A binder for this site on a putative quinol monooxygenase from Actinomycetes has to satisfy mixed chemistry. Nonpolar side chains from helices and strands lie among polar groups and exposed backbone, so covering the former risks burying the latter without hydrogen-bond partners. The binder here is a nanobody, numbered sequentially rather than by an antibody scheme. All structures and effects on binding are computed, from a model's assessment of each predicted interface, and none is measured.

Target sequence: MSLLQCRSVVAVKAGQWEAAKEVASEQVRDANQRPGTLVYEIYVDEPAHRLVQMAVYRDAEGWLSHSRSNPHAARYMTMVDLVSLEVHGDATPELKEILAGFGAAVILPSVSVTD

Starting nanobody: QVQLQESGGGLVQAGGSLRLSCAASGITVSNKALAWYRQTPGKQRERIAIITSDGSIKYVDSVKGRFTISRDDAKNTMYLQMNSLIPEDTAVYYCNLGILVGLDILPFWGRGTQVTVSS

Predicted structure:
């Protein structure tokens, strides 16, 4: 079972740049408290007014648990628009079905390792 | 504030039909996947139908051929037409919408509507 490595890019809505960066900082601080979230970082593309989220989850349940536990997500939703999402690793059938509905997601499986 | 509200449930005789509606407010449903779930007491919620933004539809085997999911994006509403109902269809039916925010998959649920099928 492989880790899930995820990268998303969001565009910040006009007038919301500084507030969105503050919410992003709160999300990073809180993410370190979640056992299924192994890495959670947000990077700033100042010229483009975009924020890049990068995370590593233990597995698909770790990602879903992170989402359920993030108290900042509803506020962030009002400030940003998703530009892209890439997911690397072996997602469960359930997670693949959820992500397929968004249209922006790219899901890339791990290379096969045969012993 | 995102809200989903189901309607159209009730008591119906076996072999009958019901049409459930799910009205969304606070978000547009276009370009999003929409689903119907149901739950009987003591069991986990089961997704029974999903319609993706591109119009692809999937059903669980127990409802195929009897239930039809549809969407009306102009009215911001999803529907479930339920025909040939059997007592095993008795459950609370929930509509569901997911939103991808950054890396968060945020589920939104309606309050549910009771469907009771009498023999």
């Amino acid at each position: 079972m492989s880790l899930l490595q995820c990268r998303s890019v969001v565009a910040v809505k006009a007038g919301q740049w500084e507030a969105a960066k503050e919410v992003a900082s709160e999300q990073v601080r809180d993410a370190n408290q979640r056992p299924g979230t192994l890495v959670y970082e947000i990077y700033v593309d100042e010229p483009a007014h975009r924020l890049v989220q990068m995370a590593v989850y233990r597995d698909a349940e770790g990602w879903l648990s992170h989402s359920r536990s993030n108290p900042h997500a509803a506020r962030y939703m009002t400030m940003v628009d998703l530009v892209s999402l890439e997911v690397h690793g072996d997602a469960t059938p359930e997670l693949k079905e959820i992500l397929a509905g968004f249209g922006a997601a790219v899901i890339l499986p791990s290379v096969s390792v045969t012993d | 504030q995102v809200q989903l509200q189901e309607s159209g449930g009730g008591l119906v005789q076996a072999g009958g039909s019901l049409r459930l509606s799910c009205a969304a407010s606070g978000i547009t449903v276009s370009n999003k996947a929409l689903a119907w779930y149901r739950q009987t007491p003591g069991k986990q919620r089961e997704r029974i139908a999903i319609i993706t933004s591109d119009g692809s539809i999937k059903y669980v085997d127990s409802v195929k051929g009897r239930f039809t999911i549809s969407r009306d994006d102009a009215k911001n509403t999803m529907y479930l037409q339920m025909n040939s109902l059997i007592p095993e269809d008795t459950a609370v039916y929930y509509c569901n919408l997911g939103i991808l925010v950054g890396l968060d998959i945020l589920p939104f649920w309606g309050r549910g509507t009771q469907v009771t099928v009498s023999s």

At the outset, the nanobody's CDR3 loop makes most of the contacts, reaching the target's strands around Ser8 and Leu85 and its helices around Trp63 and Met77. CDR1, CDR2 and the framework meet the target's Glu97 and Gly101. Each round alters the parent, the best design so far, and is judged against it. Changes always refer to nanobody residues.

Round 1 changes Lys58 to Arg in CDR2 and is predicted to be harmless. Both side chains are long and positive, and both form a salt bridge with the target's Glu97. The nanobody's Ala33 gains a backbone hydrogen bond to the target's Gly101, without evident benefit. The parent stays.

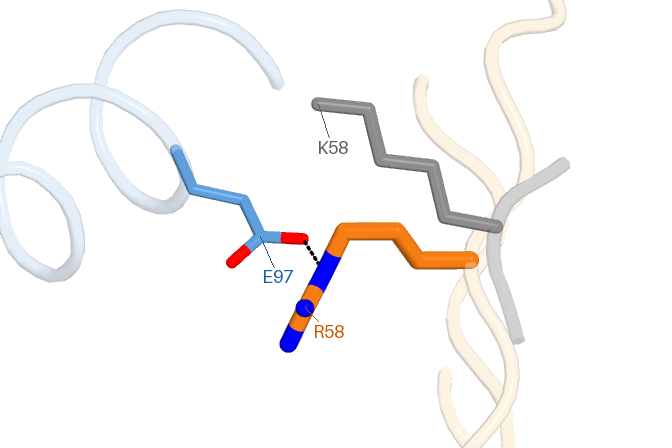
Lys58 to Arg beside the target's Glu97, with the old side chain gray, the new one orange and target residues blue. The close-ups each come from a single predicted structure, whose polar contacts are dashed; only those that persist from model to model count as bonds in the text.

In round 2, Gly102 to Asn in CDR3 is predicted to destabilize the complex severely. The glycine's backbone hydrogen-bonds to the target's Ser8, whereas the variant cannot be placed reliably on the target. There may be no room for a side chain here, or the loop may need a backbone shape that glycine adopts most easily.

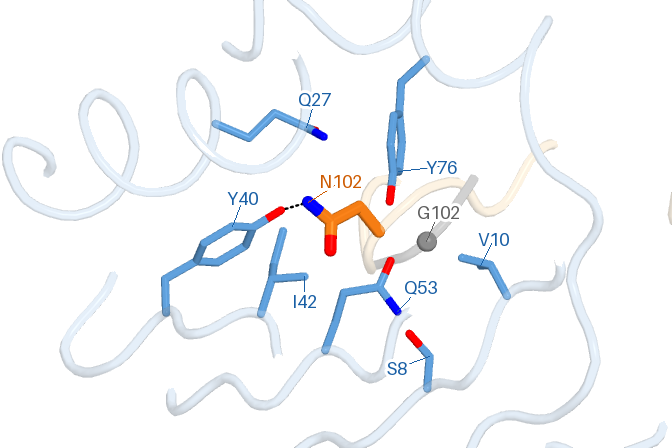
Gly102 to Asn, with the target's Ser8, Val10 and Gln53.

Round 3 combines Ile99 to Pro with Ile105 to Leu, both in CDR3, and scores far below the parent. Ile99 lies against the target's Met77, while Ile105 touches the target's Ile98 and Phe102 and hydrogen-bonds through its backbone to Ser67. The variant's binding mode is too uncertain to give new contacts. Proline could distort the loop, but the two effects cannot be separated.

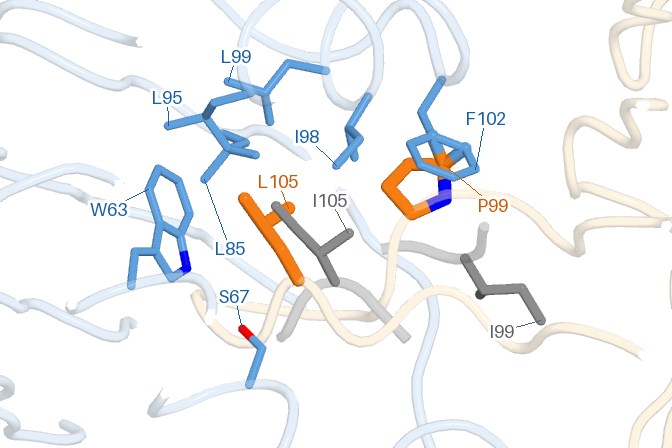
Ile99 to Pro and Ile105 to Leu, with the target's Trp63, Ser67, Ile98 and Phe102.

Gly98 to Ser and Ile99 to Val, the CDR3 changes of round 4, are together predicted to stabilize the complex. Serine rests against the target's Phe102, which glycine only grazes. The shorter valine loosens the contact with the target's Met77, and the nanobody's Ile105 leaves the target's Ile98. Better coverage of the phenylalanine or a less flexible loop may outweigh these losses. Both changes enter the parent.

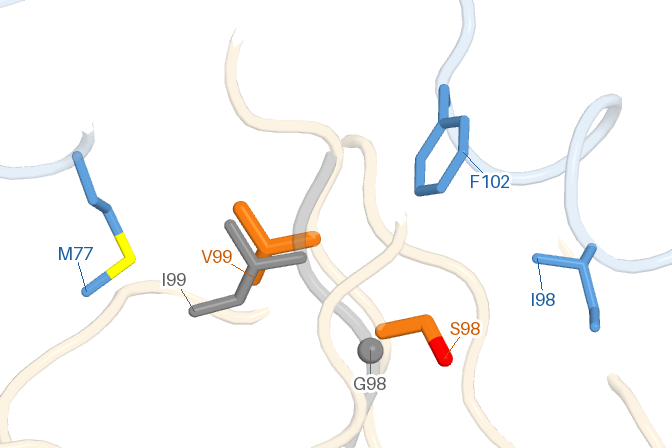
Gly98 to Ser and Ile99 to Val, with the target's Met77, Ile98 and Phe102.

Round 5 makes the CDR3 change Ile105 to Ser and scores level with the parent. Serine gives up packing against the target's Trp63, Leu64 and Phe102 but retains the backbone hydrogen bond to Ser67. Elsewhere, the nanobody loses its Lys58 salt bridge and gains hydrogen bonds from Arg47 and Ser53 to the target's backbone. The isoleucine side chain seems dispensable, perhaps because these shifts compensate, but the parent keeps it.

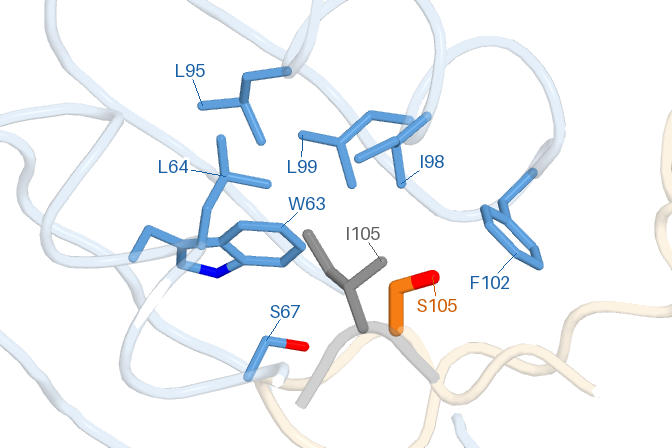
Ile105 to Ser, with the target's Trp63, Leu64, Ser67 and Phe102.

For round 6, Val101 to Ala and Gly102 to Asp in CDR3 are predicted to be very harmful. Valine's contacts with the target's Tyr76 and Met77 and glycine's bond to Ser8 give way to an ill-defined arrangement. Alanine offers less nonpolar surface, though round 2 suggests that replacing the glycine could suffice to explain the result.

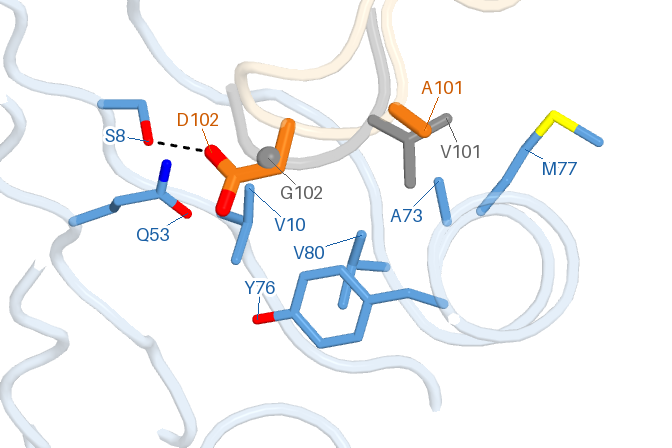
Val101 to Ala and Gly102 to Asp, with the target's Ser8, Tyr76 and Met77.

Round 7 pairs Ser53 to Thr in CDR2 with Pro107 to Ala in CDR3, and the pair is predicted to be helpful. Serine only brushes the target's Gly101 and Gly103. Threonine hydrogen-bonds to the backbone of both and packs against Phe102 between them. In CDR1, Ile27 and Ala33 gain contacts with the target's Met77 and Phe102, respectively, while the nanobody's Lys58 loses its salt bridge. Neither residue at position 107 holds a lasting contact, but releasing the proline could help the loop settle, so the credit cannot be assigned. Both changes are carried forward.

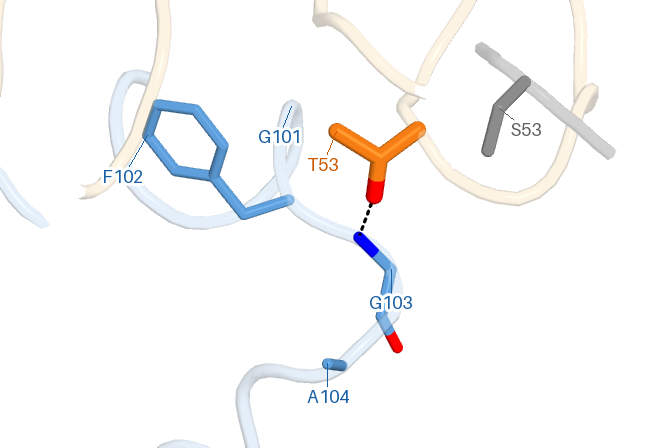
Ser53 to Thr by the target's Gly101, Phe102 and Gly103, with the old binder laid onto the new pose.

In round 8, Ala33 to Tyr in CDR1 and Val101 to Phe in CDR3 score far below the parent. Tyrosine trades alanine's contacts with the target's Gly101 and Phe102 for one with Ile98. Phenylalanine keeps the target's Tyr76 and Met77 and adds Ala73. The nanobody's Thr53 loses its bond to the target's Gly103, suggesting that the added bulk disturbs a close fit.

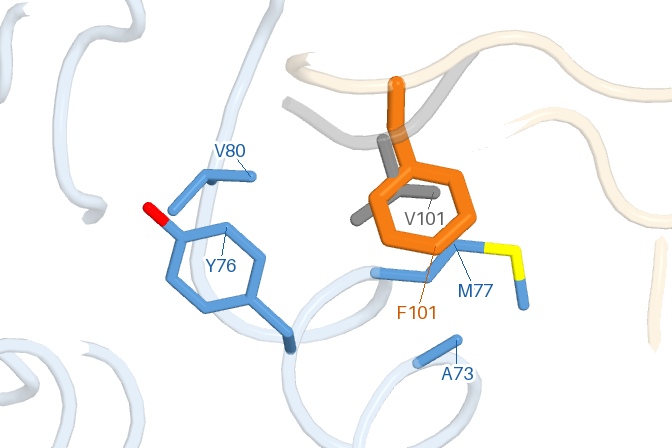
Val101 to Phe, with the target's Ala73, Tyr76 and Met77.

Round 9, Thr52 to Asp in CDR2, is predicted to destabilize the complex. Both residues sit against the target's Gly101, so the contacts say little about why. A likely cost is that the carboxylate sheds water without finding a charged partner.

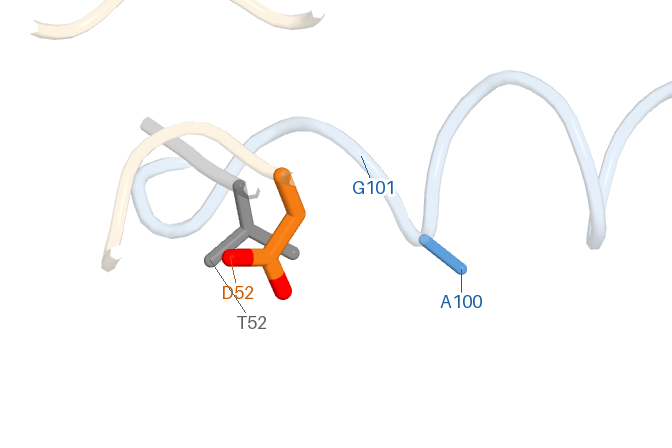
Thr52 to Asp, with the target's Ala100 and Gly101.

Round 10 brings Ser98 to Leu and Leu100 to Asp in CDR3, which are predicted to be strongly harmful. Position 98 still touches the target's Phe102. Leu100 fits among the target's Leu82, Leu85 and Phe102, whereas aspartate loses Leu85 and puts a charge beside the other two, a probable penalty. The nanobody's Gly102 and Leu103 also disengage from the target's Ser8.

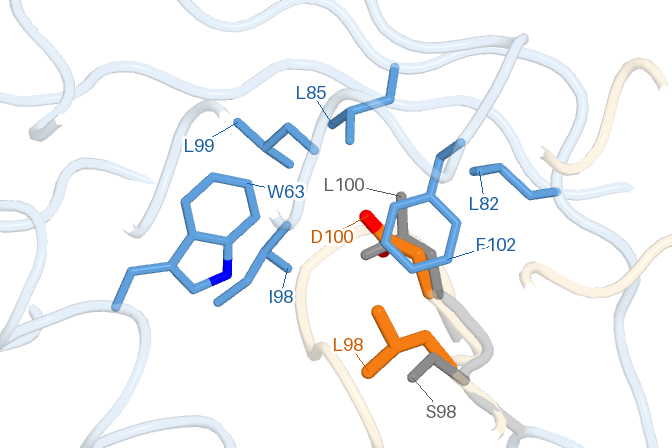
Ser98 to Leu and Leu100 to Asp, with the target's Leu82, Leu85 and Phe102.

With Leu100 to Phe and Val101 to Tyr in CDR3, round 11 scores far below the parent. The original residues cover the target's Leu82, Leu85, Phe102, Tyr76 and Met77, but the variant finds no dependable placement. Two adjacent rings may be too bulky for surfaces that accept smaller aliphatic groups.

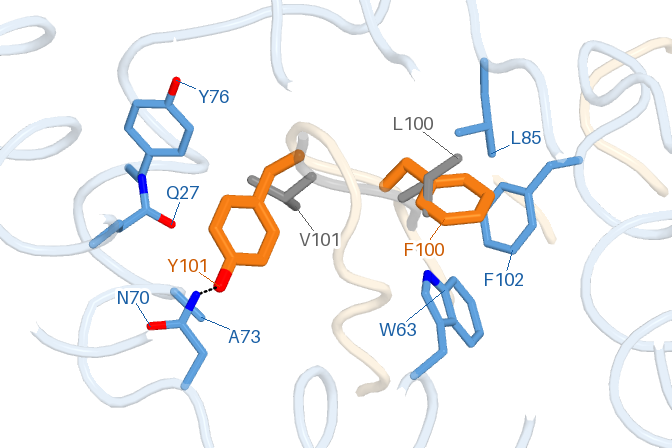
Leu100 to Phe and Val101 to Tyr, with the target's Tyr76, Leu85 and Phe102.

The CDR3 changes of round 12, Ser98 to Ile and Leu103 to Glu, are predicted to be harmful. Isoleucine preserves the contact with the target's Phe102. Leu103 packs on the target's Cys6, Ser8, Gln53 and Ala55, while glutamate leaves Ser8 and Ala55 and hydrogen-bonds to Gln53 and Tyr57. The nanobody's Gly102 again loses its bond to the target's Ser8. The new polar contacts may not repay that loss and the cost of burying a charge.

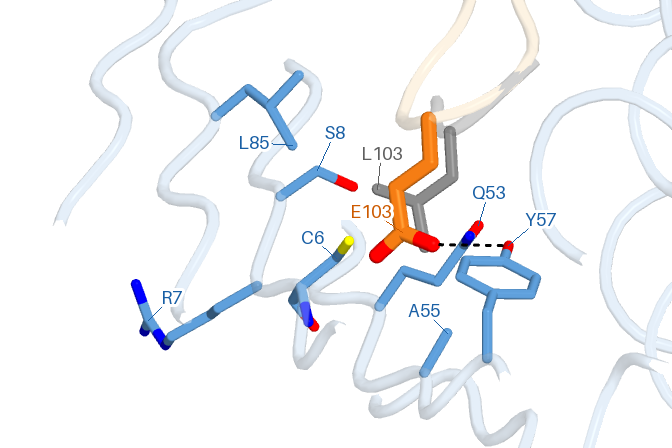
Leu103 to Glu, with the target's Cys6, Ser8, Gln53, Ala55 and Tyr57.

Round 13 joins Thr52 to Arg in CDR2 with Val101 to His in CDR3 and scores below the parent. Arginine, like threonine, touches the target's Gly101. Histidine retains the target's Tyr76 and Met77 and adds a hydrogen bond to the backbone of Ala73. Lost contacts do not explain the decline, although greater bulk or polarity at either position might.

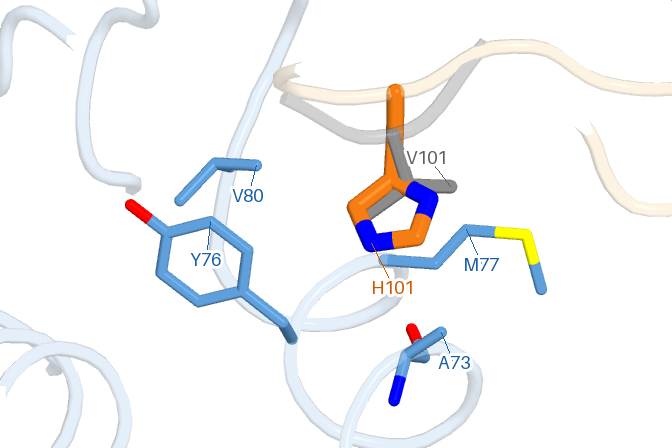
Val101 to His, with the target's Ala73, Tyr76 and Met77.

In round 14, Ser98 to Ala and Val101 to Lys in CDR3 are predicted to destabilize the complex greatly. Alanine still meets the target's Phe102 but lacks serine's hydroxyl. Lysine keeps the target's Met77 and leaves Tyr76, reaching instead to Val80 and a salt bridge with Asp81. Such an ion pair may be a poor substitute for valine's compact packing, though the alanine could also contribute.

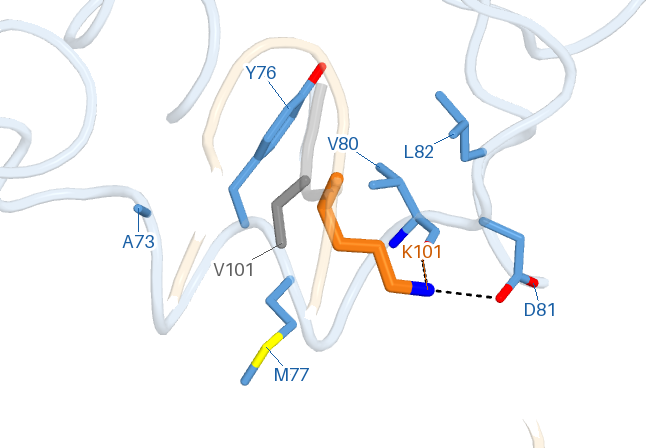
Val101 to Lys, with the target's Tyr76, Met77, Val80 and Asp81.

Round 15 changes Thr52 to Val in CDR2 and is predicted to stabilize the complex substantially. A methyl replaces the hydroxyl with almost no change in shape. Valine keeps the contact with the target's Gly101 and adds Phe102, which the nanobody's Ile105 no longer touches. This spot appears to prefer a compact nonpolar group, consistent with the results for aspartate and arginine. The variant becomes the parent.

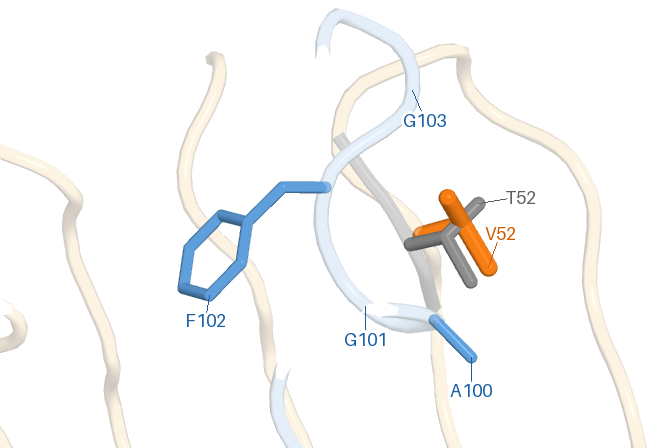
Thr52 to Val, with the target's Gly101 and Phe102.

Leu106 to Ile in CDR3, in round 16, is predicted to be harmless. Either isomer lies against the target's Ala73, suggesting that this contact is insensitive to branching. Leucine is retained.

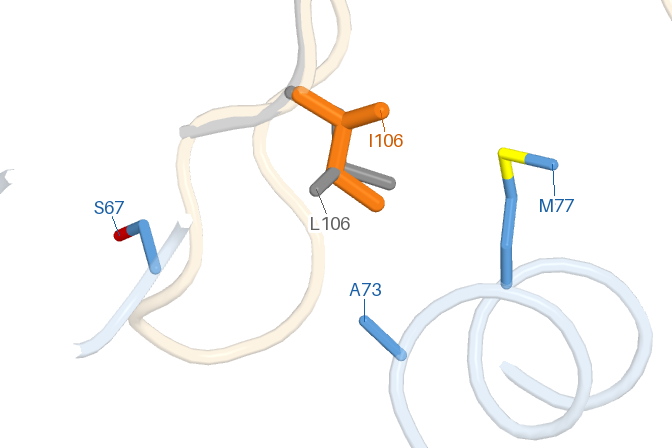
Leu106 to Ile, with the target's Ser67, Ala73 and Met77.

Round 17 combines Ile50 to Met and Val52 to Ile in CDR2 and scores below the parent. Position 50 exchanges a glancing contact with the target's Gly101 for one with Ala100. Isoleucine at position 52 keeps the target's Gly101 but loses Phe102. Its extra carbon may spoil the fit, though the methionine's effect is not isolated.

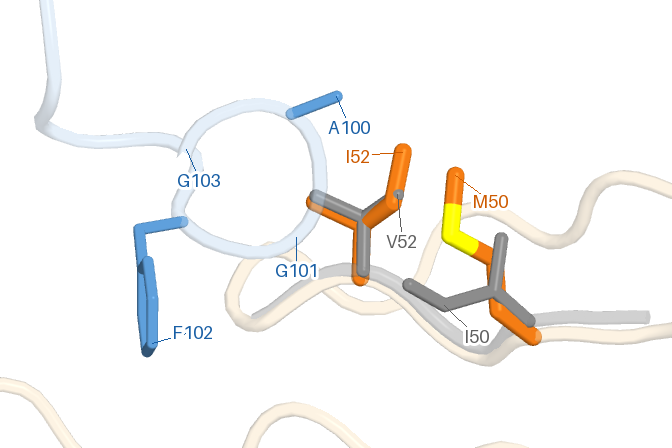
Ile50 to Met and Val52 to Ile, with the target's Ala100, Gly101 and Phe102.

The best design overall is that of round 15, which carries Thr52 to Val, Ser53 to Thr, Gly98 to Ser, Ile99 to Val and Pro107 to Ala. It scores far above the starting nanobody, and its interface is predicted with confidence.

Final nanobody: QVQLQESGGGLVQAGGSLRLSCAASGITVSNKALAWYRQTPGKQRERIAIIVTDGSIKYVDSVKGRFTISRDDAKNTMYLQMNSLIPEDTAVYYCNLSVLVGLDILAFWGRGTQVTVSS

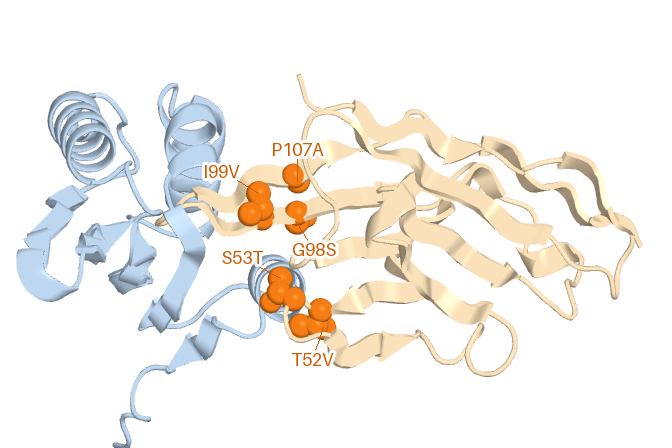
The final complex, with the target pale blue, the binder pale orange and side chains that differ from the start as orange spheres.

The predictions favor a binder that surrounds the target's Gly101 to Gly103 segment with compact side chains. The nanobody's Ala33, Val52, Thr53 and Ser98 all touch the target's Phe102, and Thr53 also hydrogen-bonds to the flanking backbone. The clearest single gain comes from a small, branched, nonpolar residue at position 52.

In CDR3, the predictions favor keeping Leu100 against the target's Leu82, Leu85 and Phe102, Val101 against Tyr76 and Met77, a glycine at position 102 bonded to Ser8, and Leu103 against Cys6 and Ala55. The nanobody's Asp104 adds a hydrogen bond to the target's Asn70, though it is never varied. Nanobody positions 58, 105 and 106 tolerate the substitutions tried. The features to avoid are a side chain at position 102, a charge at 52 and, on the weaker evidence of paired changes, rings at 33, 100 or 101 and charges at 100, 101 or 103, even where these gain a hydrogen bond or salt bridge.